Notes on an Antibody Fv Against a Bacterial Carbonic Anhydrase

The chemical problem here is a mixed surface. One part of the site is greasy and aromatic, with tryptophan, leucine, tyrosine and proline close together; another is a set of strands carrying charged and amide side chains. A binder has to cover the first without leaving the second unsatisfied. The target is a carbonic anhydrase from Gammaproteobacteria, an enzyme that interconverts carbon dioxide and bicarbonate. The structures and binding effects described here are all computed estimates, and only experiments could confirm them.

Target: MYWGDLSSEYALCSSGVNQSPVNIVTDNVIEADLPPLVLNPHISEIDMVNNGHTIQANIKGNNTFTNDAGSFNLLQFHFHAPSEHTIDSKSFPLEVHFVHADQDARLAVIGVMFEVGKSNPELAQMWKDMPEANQSKKMLINALTKVKLLPEKKSYYRLNGSLTTPPCTEGVRWFILKDTIEASQEQIDKFHNVIGTDTNRPTQPINARVILQ
Starting antibody: VH: DVQLQESGPSLVKPSQTLSLTCSVTGDSYWYEPWSWIRKFPGNRLEYMGYVYLLRNPLYNPSLKSRISITRDTSKNQYYLDLNSVTTEDTATYYCANLQYEYWGQGTLVTVSA VL: DIVLTQSPATLSVTPGNSVSLSCRASQSVGNLYHWYQQKSHESPRLLIKAVSTRDSGIPSRFSGSGSGTDFTLSINSVETEDFGMYFCQQKFFGLSTFGGGTKLEIK

The two are predicted to dock like this:
């Protein structure tokens, strides 16, 4: 579906030149001395919402990450199946986006790819009773560094892009973690069945952008 | 729970700016979409626009030249400004969160000389 | 931009009878079509989400159906509390459109 054709308010979805997701061509990625992601997460209450196009966990509290661009507070995380980003044209069965903002409302997103493997214990708990469309469910989640929603190594591809859903706003700082985590095929199917359709945007042209590692 | 309350003038003169405030109380997530909707005297509903994730608001194209929706996260308040009003802007104005189906009670604004 | 056309504009019915309300979209956006009820002096109330799923607490006499660009709200055995306005709505990533409405009134 070409979102920019549905409304003039979504014009960036068609006309933007820094759009996400992208295919990461590892031969074209530039080696850099990237600062580590320093995460400071806490046990938090989440409000898990089915918004009709994904399961999204809204989170309050002081769950930050920092890098050379500043400190960013976690607002929500959500899922796409199949993955939105691809690496050397490889699509992954699931991708999670941890959406953050700083004090000036600038956005930063940490993305993590899943591979099919062992059942993911955090998804087993979170997705036990997924809410129906326009419904929500509150629960507690442990600090994100202590659960299987992030890999142990935090090395990443760094690029600038956009929100991957309308209005496709640009100026988003993307941190795509290199290591994957696992979920079972049954868990991925459960998510896909609850939403009822693929939730990924097609990859967009990289244009003049540079990807660092 | 979350409660929404619209406030502002009930009477506005033509050509002026209509300004309304939505005050949100309770346990809410300020980064979710917050919308304004109005109901005309003939009972027609019109979606006016929203603000979401502190990015550019999204507006109904028919209102785009006259409307502004803004927010103040420190006060948990959302604002509607509608410029250059006419008597055709007489309506009951609602703020809402359509993800959670929270609605204010609505406030009637009459545009009359 | 998407336009939702509702028909009829007014529907008169005797309590106990059944009715169907029509909504037609100018183009399809899948199943992201919803139905709201609005009674006098009240805020709109969600009845049916995603074409056919009743919202929590909605009586089973309300049902939704349809596909493509044509959608229907059905009310079996209309009760006196059901009189009022009915709107179809399309939501797509926050962009929303309401239909012109159907007034359900006592015959």
């Amino acid at each position: 579906m070409y979102w920019g054709d549905l409304s003039s308010e979504y014009a960036l979805c068609s006309s933007g030149v820094n759009q996400s997701p992208v295919n990461i061509v590892t031969d074209n990625v530039i080696e850099a001395d990237l600062p580590p992601l320093v995460l400071n997460p806490h046990i938090s209450e989440i409000d898990m919402v089915n918004n009709g196009h994904t399961i999204q966990a809204n989170i309050k509290g002081n769950n930050t990450f920092t890098n050379d661009a500043g400190s960013f507070n976690l607002l929500q995380f959500h899922f796409h199946a199949p993955s939105e980003h691809t690496i050397d044209s490889k699509s992954f069965p699931l991708e999670v986006h941890f959406v953050h903002a700083d004090q000036d409302a600038r956005l930063a997103v940490i993305g993590v790819m899943f591979e099919v493997g062992k059942s993911n214990p955090e998804l087993a708990q979170m997705w036990k009773d997924m809410p129906e469309a326009n419904q929500s469910k509150k629960m507690l989640i442990n600090a994100l560094t202590k659960v299987k929603l992030l890999p142990e190594k935090k090395s990443y591809y760094r690029l600038n892009g956009s929100l991957t859903t309308p209005p496709c706003t640009e100026g988003v700082r993307w941190f795509i973690l290199k290591d994957t985590i696992e979920a079972s095929q049954e868990q991925i199917d459960k998510f896909h069945n609850v939403i009822g359709t693929d939730t990924n945007r097609p990859t967009q042209p990289i244009n003049a952008r540079v990807i660092l590692q | 729970d979350v409660q929404l309350q619209e406030s502002g003038p009930s009477l506005v003169k033509p050509s002026q700016t209509l300004s309304l405030t939505c005050s949100v109380t309770g346990d809410s997530y300020w980064y979710e979409p917050w919308s304004w909707i109005r109901k005309f005297p003939g009972n027609r509903l019109e979606y006016m626009g929203y603000v979401y994730l502190l990015r550019n608001p999204l507006y109904n194209p028919s209102l785009k030249s006259r409307i502004s929706i803004t927010r103040d996260t420190s006060k948990n308040q959302y604002y509607l400004d509608l410029n250059s009003v006419t008597t055709e802007d007489t309506a009951t104005y609602y703020c809402a969160n359509l993800q959670y189906e929270y609605w204010g009670q609505g406030t009637l604004v009459t545009v009359s000389a | 931009d998407i336009v939702l056309t509702q028909s009829p504009a007014t529907l008169s019915v005797t309590p106990g009878n059944s009715v169907s309300l029509s909504c037609r979209a100018s183009q399809s956006v899948g199943n992201l079509y919803h139905w709201y009820q609005q009674k006098s002096h009240e805020s709109p109330r969600l009845l049916i989400k995603a074409v056919s799923t009743r919202d929590s607490g909605i009586p089973s006499r309300f049902s939704g159906s349809g596909s493509g660009t044509d959608f229907t709200l059905s009310i079996n055995s209309v009760e006196t509390e059901d009189f009022g306005m009915y709107f179809c709505q399309q939501k797509f990533f926050g962009l929303s459109t309401f239909g012109g409405g159907t007034k359900l009134e006592i015959k």

Binder residues carry the prefix H: (heavy chain) or L: (light chain), numbered sequentially along each chain; residues without a prefix belong to the target. In the starting model, H:Asp27 forms a salt bridge with Lys60, and H:Tyr31, H:Glu32 and H:Tyr100 meet the strands around Asn58. L:Phe92 and L:Phe93 cover the greasy patch around Trp3, Tyr10 and Pro166.

The first step combines two mutations, H:L54P/L:F93D. H:Leu54, in CDR-H2, packs against Ala105. L:Phe93, in CDR-L3, lies against His53, Thr165 and Pro166, and its backbone hydrogen-bonds to Tyr10. The pair is strongly disfavored by the calculation, and the start remains the best design so far. The model finds no reliable placement for the variant, so there are no new contacts to read, and the pair alone cannot say which mutation matters more.

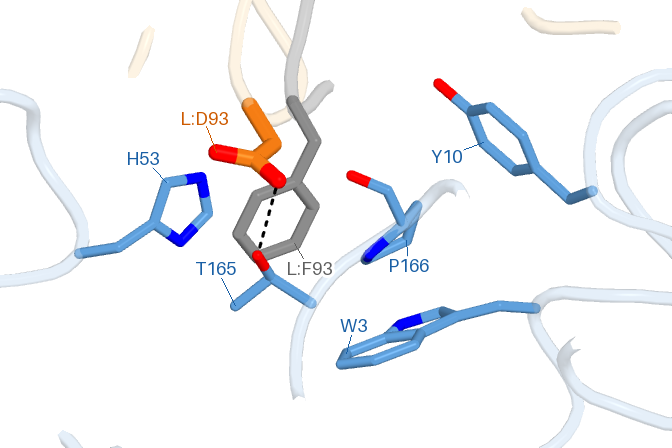
Close-up of L:F93D, with the old side chain gray, the new one orange and target residues, including Tyr10, His53 and Pro166, blue. Throughout, dashed lines are the polar contacts of just the one model drawn; the text follows the consensus of the predictions, so the two can differ.

The next step is H:Y29F/L:F92K. H:Tyr29, in CDR-H1, packs on Asp47, Asn58 and Lys60. L:Phe92 sits among Trp3, Leu6, Tyr10 and Pro166, with a backbone hydrogen bond to Tyr10. The calculation strongly disfavors this pair too, and it is set aside. Again the binding pose is lost. A charged lysine is probably a poor substitute for a ring in so greasy a pocket, though the partner mutation may contribute.

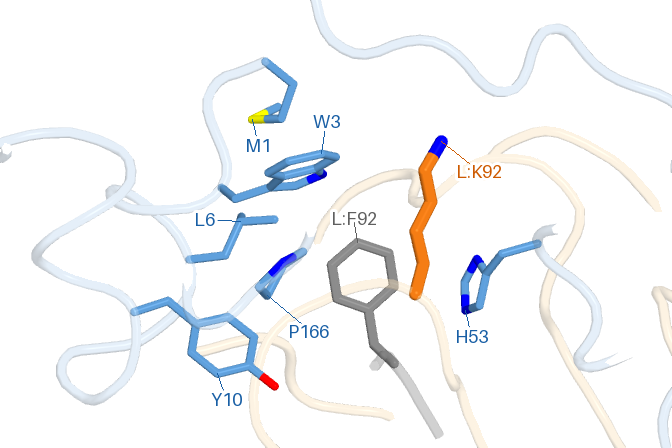
Close-up of L:F92K near Trp3, Leu6, Tyr10 and Pro166.

Now L:F93D is tried alone, removing the ring that rests on His53, Thr165 and Pro166. By itself it is strongly disfavored by the calculation, and the start stays in place. No dependable pose survives. This isolates the effect: aspartate at this position is enough to spoil the predicted complex, probably because a small, charged side chain cannot replace an aromatic one on this patch.

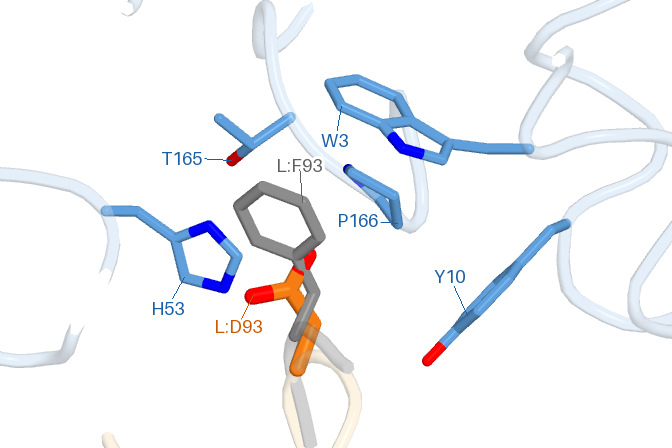
Close-up of L:F93D on its own, with Trp3, Tyr10, His53, Thr165 and Pro166.

H:D27V/H:Y29F moves to CDR-H1. H:Asp27 makes the salt bridge with Lys60, although it also lies near the like-charged Glu45; H:Tyr29 packs beside it on Asp47, Asn58 and Lys60. Here too the verdict is strongly disfavored, and neither mutation is kept. With no trustworthy pose, the cause stays open, but valine cannot pair with the lysine's charge, and that loss is a plausible contributor.

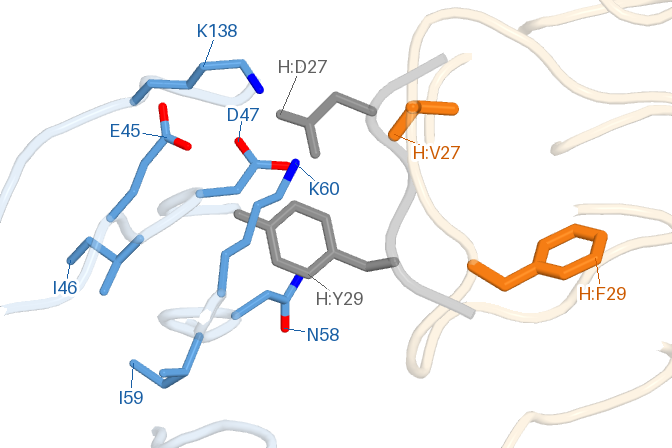
Close-up of H:Y29F and H:D27V near Glu45, Asp47, Asn58 and Lys60.

The following step, H:L54R/L:F92I, returns to two positions already seen: the leucine against Ala105 and the phenylalanine among Trp3, Leu6, Tyr10 and Pro166. The pair is strongly disfavored by the calculation, so the start is still the reference. The pose fails once more. Isoleucine is greasy but not aromatic, and arginine brings bulk and charge to Ala105; either could be at fault, and nothing here separates them.

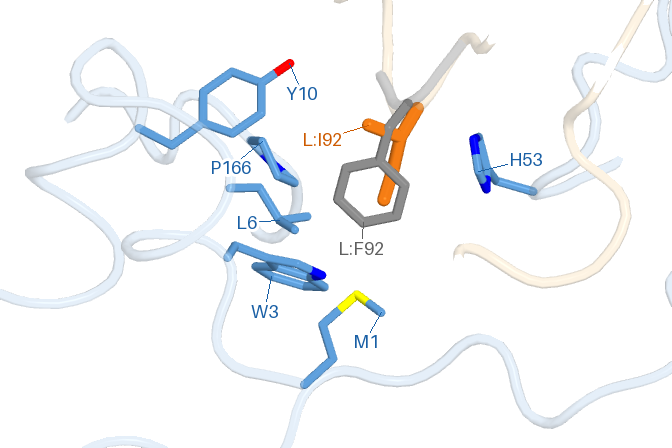
Close-up of L:F92I near Trp3, Leu6, Tyr10 and Pro166.

H:N56Y changes a CDR-H2 asparagine that has no lasting contact with the target. This mutation is favored by the calculation and becomes the best design so far. The new tyrosine packs on Ala105, Leu107 and Thr169, while its side chain hydrogen-bonds to the backbone of Ala105. The likely reason is that a large ring with a polar end can use a surface the asparagine left empty.

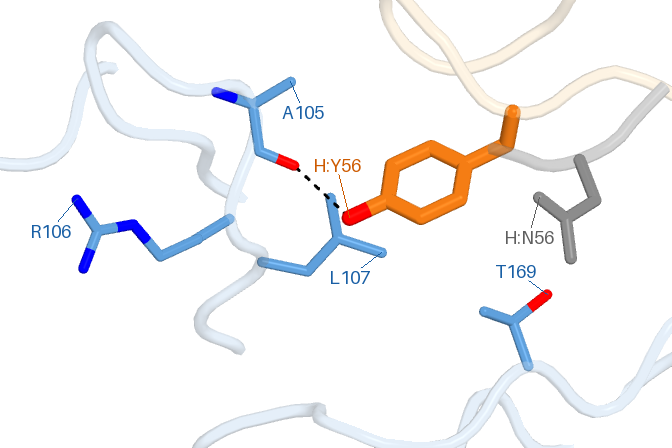
Close-up of H:N56Y with Ala105, Arg106, Leu107 and Thr169.

H:Y100F removes a hydroxyl in CDR-H3. H:Tyr100 hydrogen-bonds to Asp47 and Asn58 and packs on Asp47 and Val49. The calculation is indifferent, and the tyrosine is retained. H:Phe100 keeps no firm contact, yet other residues shift: H:Tyr29 gains a hydrogen bond to the backbone of Asp47 and H:Leu53 moves from Leu163 to Leu75, while H:Leu54 loses Ala105. Such exchanges may balance the loss.

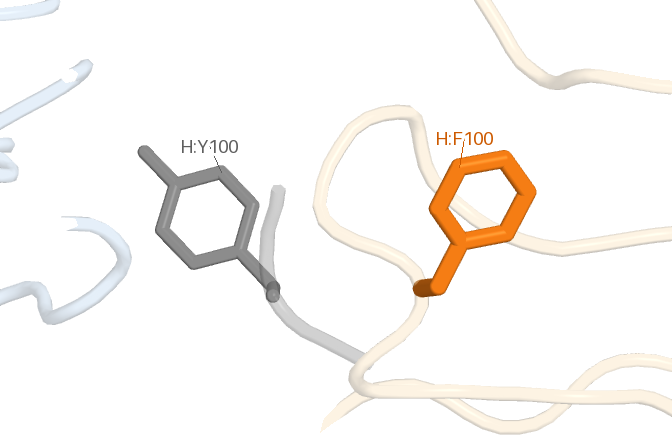
Close-up of H:Y100F, with the old binder laid onto the new pose and no target residue near enough to be drawn.

H:Y100F/L:F93D joins that mutation to the aspartate tried earlier. The old residues are the tyrosine bonded to Asp47 and Asn58 and the phenylalanine on His53, Thr165 and Pro166. Together they are strongly disfavored by the calculation, and the best design so far is unchanged. No credible pose remains. Since H:Y100F alone is neutral and L:F93D alone is not, the aspartate is the likelier cause.

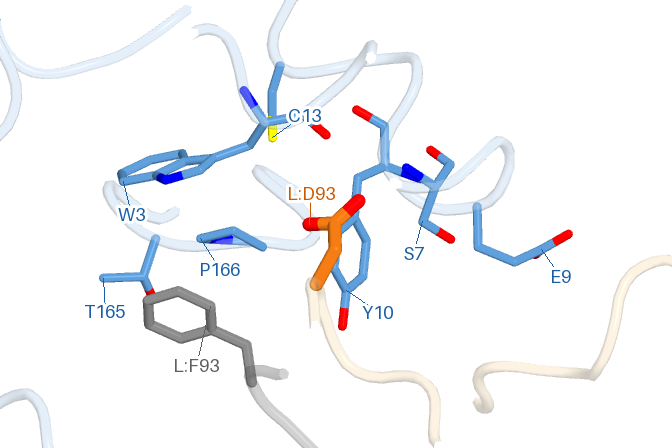
Close-up of L:F93D laid onto the earlier design's pose, with Trp3, Tyr10, Thr165 and Pro166.

H:Y50F takes the hydroxyl from a CDR-H2 tyrosine that only grazes Tyr10. The change is neither favored nor disfavored, and it is not carried forward. H:Phe50 has no stable contact; elsewhere L:Leu95 picks up Glu9 and L:Val29 lets go of Leu6. The original side chain probably does too little at the interface for its hydroxyl to matter.

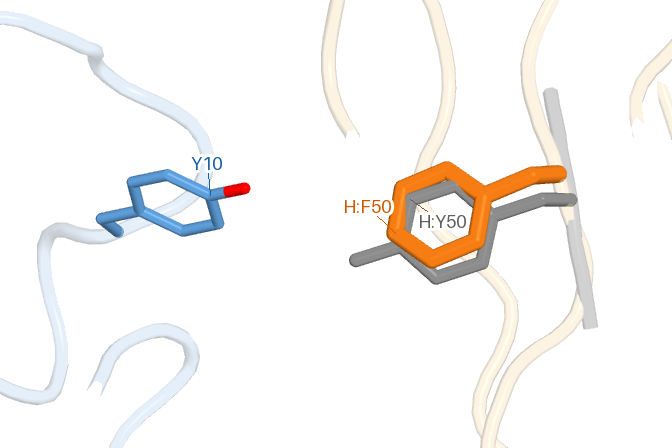
Close-up of H:Y50F near Tyr10.

H:Y100L/L:F93V puts aliphatic side chains at two aromatic positions, the tyrosine on Asp47, Val49 and Asn58 and the phenylalanine on His53, Thr165 and Pro166. The result is strongly disfavored by the calculation, and both aromatics stay. There is no settled pose to inspect. Valine is greasy but much smaller than phenylalanine, which may leave the patch poorly covered, though leucine's share is unknown.

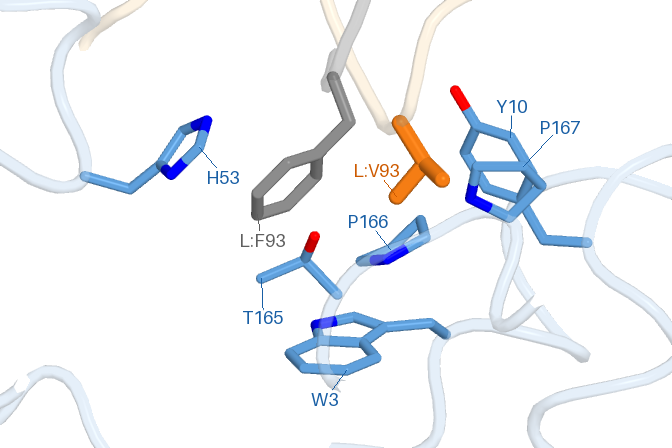
Close-up of L:F93V laid onto the earlier design's pose, with Trp3, Tyr10, His53, Thr165 and Pro166.

H:S28V/H:Y29F changes neighbors in CDR-H1. In the best design so far, H:Ser28 has no steady contact and H:Tyr29 packs on Asp47 and Lys60. The pair is favored by the calculation and is carried forward. H:Phe29 now covers Asn58 and Ile59 as well, and the backbone of H:Val28 hydrogen-bonds to Lys60. A ring without a hydroxyl may suit the greasy Ile59 better, but the two mutations are not separated.

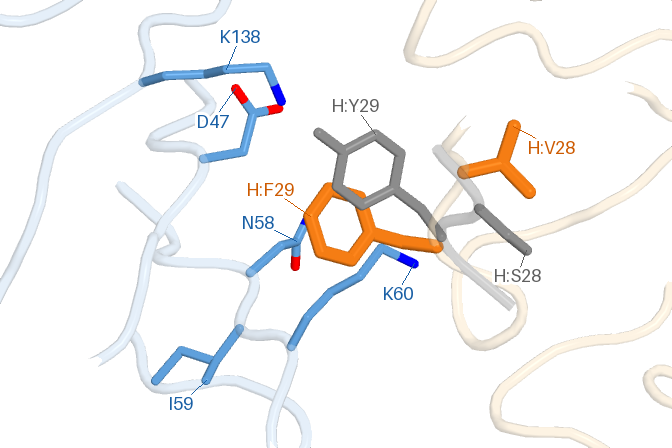
Close-up of H:Y29F and H:S28V near Asp47, Asn58, Ile59 and Lys60.

L:G30R/L:G94F replaces two light-chain glycines, in CDR-L1 and CDR-L3, neither with a lasting contact. The calculation favors the pair, which becomes the best design so far. The side chain of L:Arg30 hydrogen-bonds to the backbone of Gly52 and packs on Thr197; L:Phe94 packs on Trp3, His53, Thr165 and Pro166. L:Phe92 gives up Trp3, and its backbone hydrogen bond moves from Tyr10 to His53. Added side chains probably fill space the glycines left open, though credit cannot be divided.

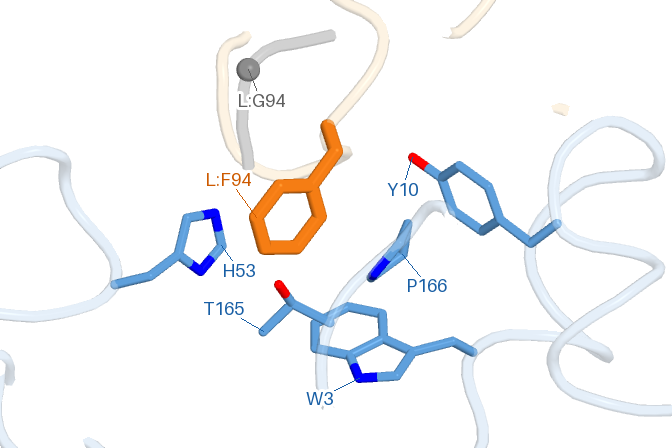
Close-up of L:G94F, with the old binder laid onto the new pose, near Trp3, Tyr10, His53, Thr165 and Pro166.

H:R55Y/L:F94S alters H:Arg55, whose side chain hydrogen-bonds to the backbone of Asp104 and packs on Ala105, and L:Phe94, newly placed on the aromatic patch. The combination is disfavored by the calculation and dropped. H:Tyr55 keeps Ala105 but not the hydrogen bond, and L:Ser94 merely brushes Tyr10. Serine is probably too small and polar to cover that patch, but the arginine's loss may count as well.

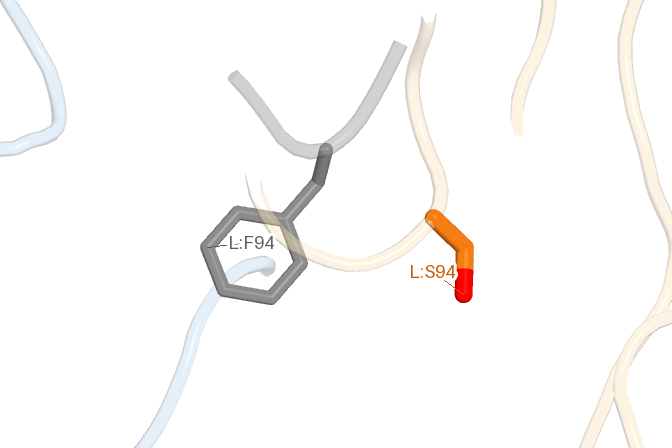
Close-up of L:F94S, with the old binder laid onto the new pose and no target residue near enough to be drawn.

H:Y56M/H:Y59N tests the tyrosine that packs on Leu107 and Thr169 and hydrogen-bonds to the backbone of Ala105, along with another that scarcely meets Glu9. This pair is also disfavored by the calculation, and both tyrosines remain. H:Met56 still packs on Leu107 and Thr169 but cannot replace the hydrogen bond, a likely reason for the setback. H:Asn59 touches Glu9 as lightly as before.

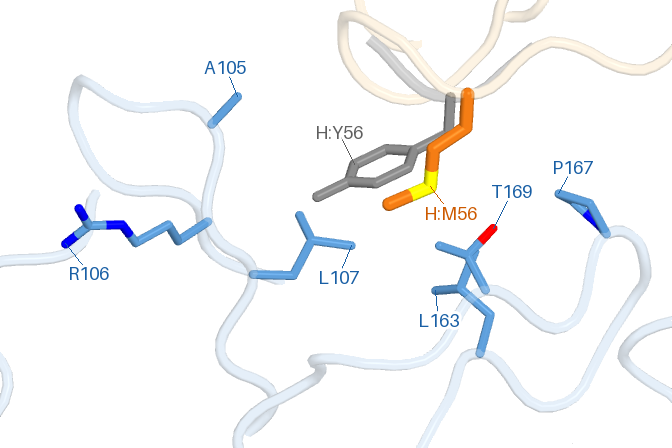
Close-up of H:Y56M near Ala105, Leu107, Pro167 and Thr169.

L:F92D revisits CDR-L3 in the improved background, where L:Phe92 offers only its backbone hydrogen bond to His53. The calculation sees no real difference, and the phenylalanine stays. L:Asp92 lightly touches His53, and L:Phe93 loses its packing on Leu6. The side chain at 92 probably matters little once it no longer packs on the patch.

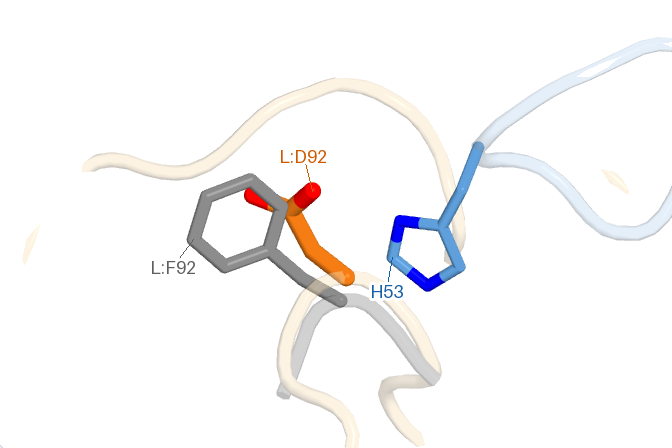
Close-up of L:F92D near His53.

The overall best design therefore carries H:S28V, H:Y29F, H:N56Y, L:G30R and L:G94F, and it is strongly favored over the start by the calculation.

Final antibody: VH: DVQLQESGPSLVKPSQTLSLTCSVTGDVFWYEPWSWIRKFPGNRLEYMGYVYLLRYPLYNPSLKSRISITRDTSKNQYYLDLNSVTTEDTATYYCANLQYEYWGQGTLVTVSA VL: DIVLTQSPATLSVTPGNSVSLSCRASQSVRNLYHWYQQKSHESPRLLIKAVSTRDSGIPSRFSGSGSGTDFTLSINSVETEDFGMYFCQQKFFFLSTFGGGTKLEIK

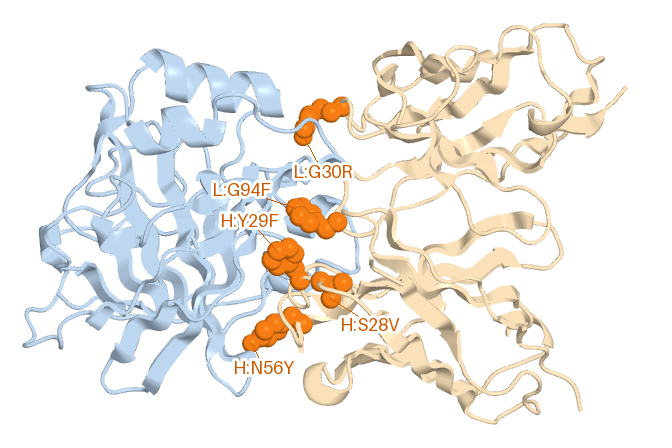
The whole final complex, with the target pale blue, the binder pale orange and the side chains that differ from the start shown as orange spheres.

What does this target want from a binder? On the greasy patch around Trp3, His53, Thr165 and Pro166, the predictions favor aromatic side chains from CDR-L3. L:93 should stay phenylalanine: aspartate fails there even alone, and valine fails in company. Phenylalanine at L:94 looks useful, with serine a doubtful replacement. L:92 depends on context, since changes accompany failure while it packs on the patch, yet aspartate is tolerated once L:Phe94 is present.

Beside Ala105, Leu107 and Thr169, the predictions favor tyrosine at H:56, which combines a broad ring with a hydrogen bond; methionine keeps only part of that. Near Lys60, they favor keeping the acid at H:27 and, alongside valine at H:28, a phenylalanine at H:29. H:Tyr100 can lose its hydroxyl at little predicted cost, while leucine there is untested alone. Changes at H:54 and H:55 appear only in unsuccessful pairs, so leaving those residues alone is the cautious reading. Above all, avoid putting charge or a small side chain where an aromatic ring is covering the greasy patch.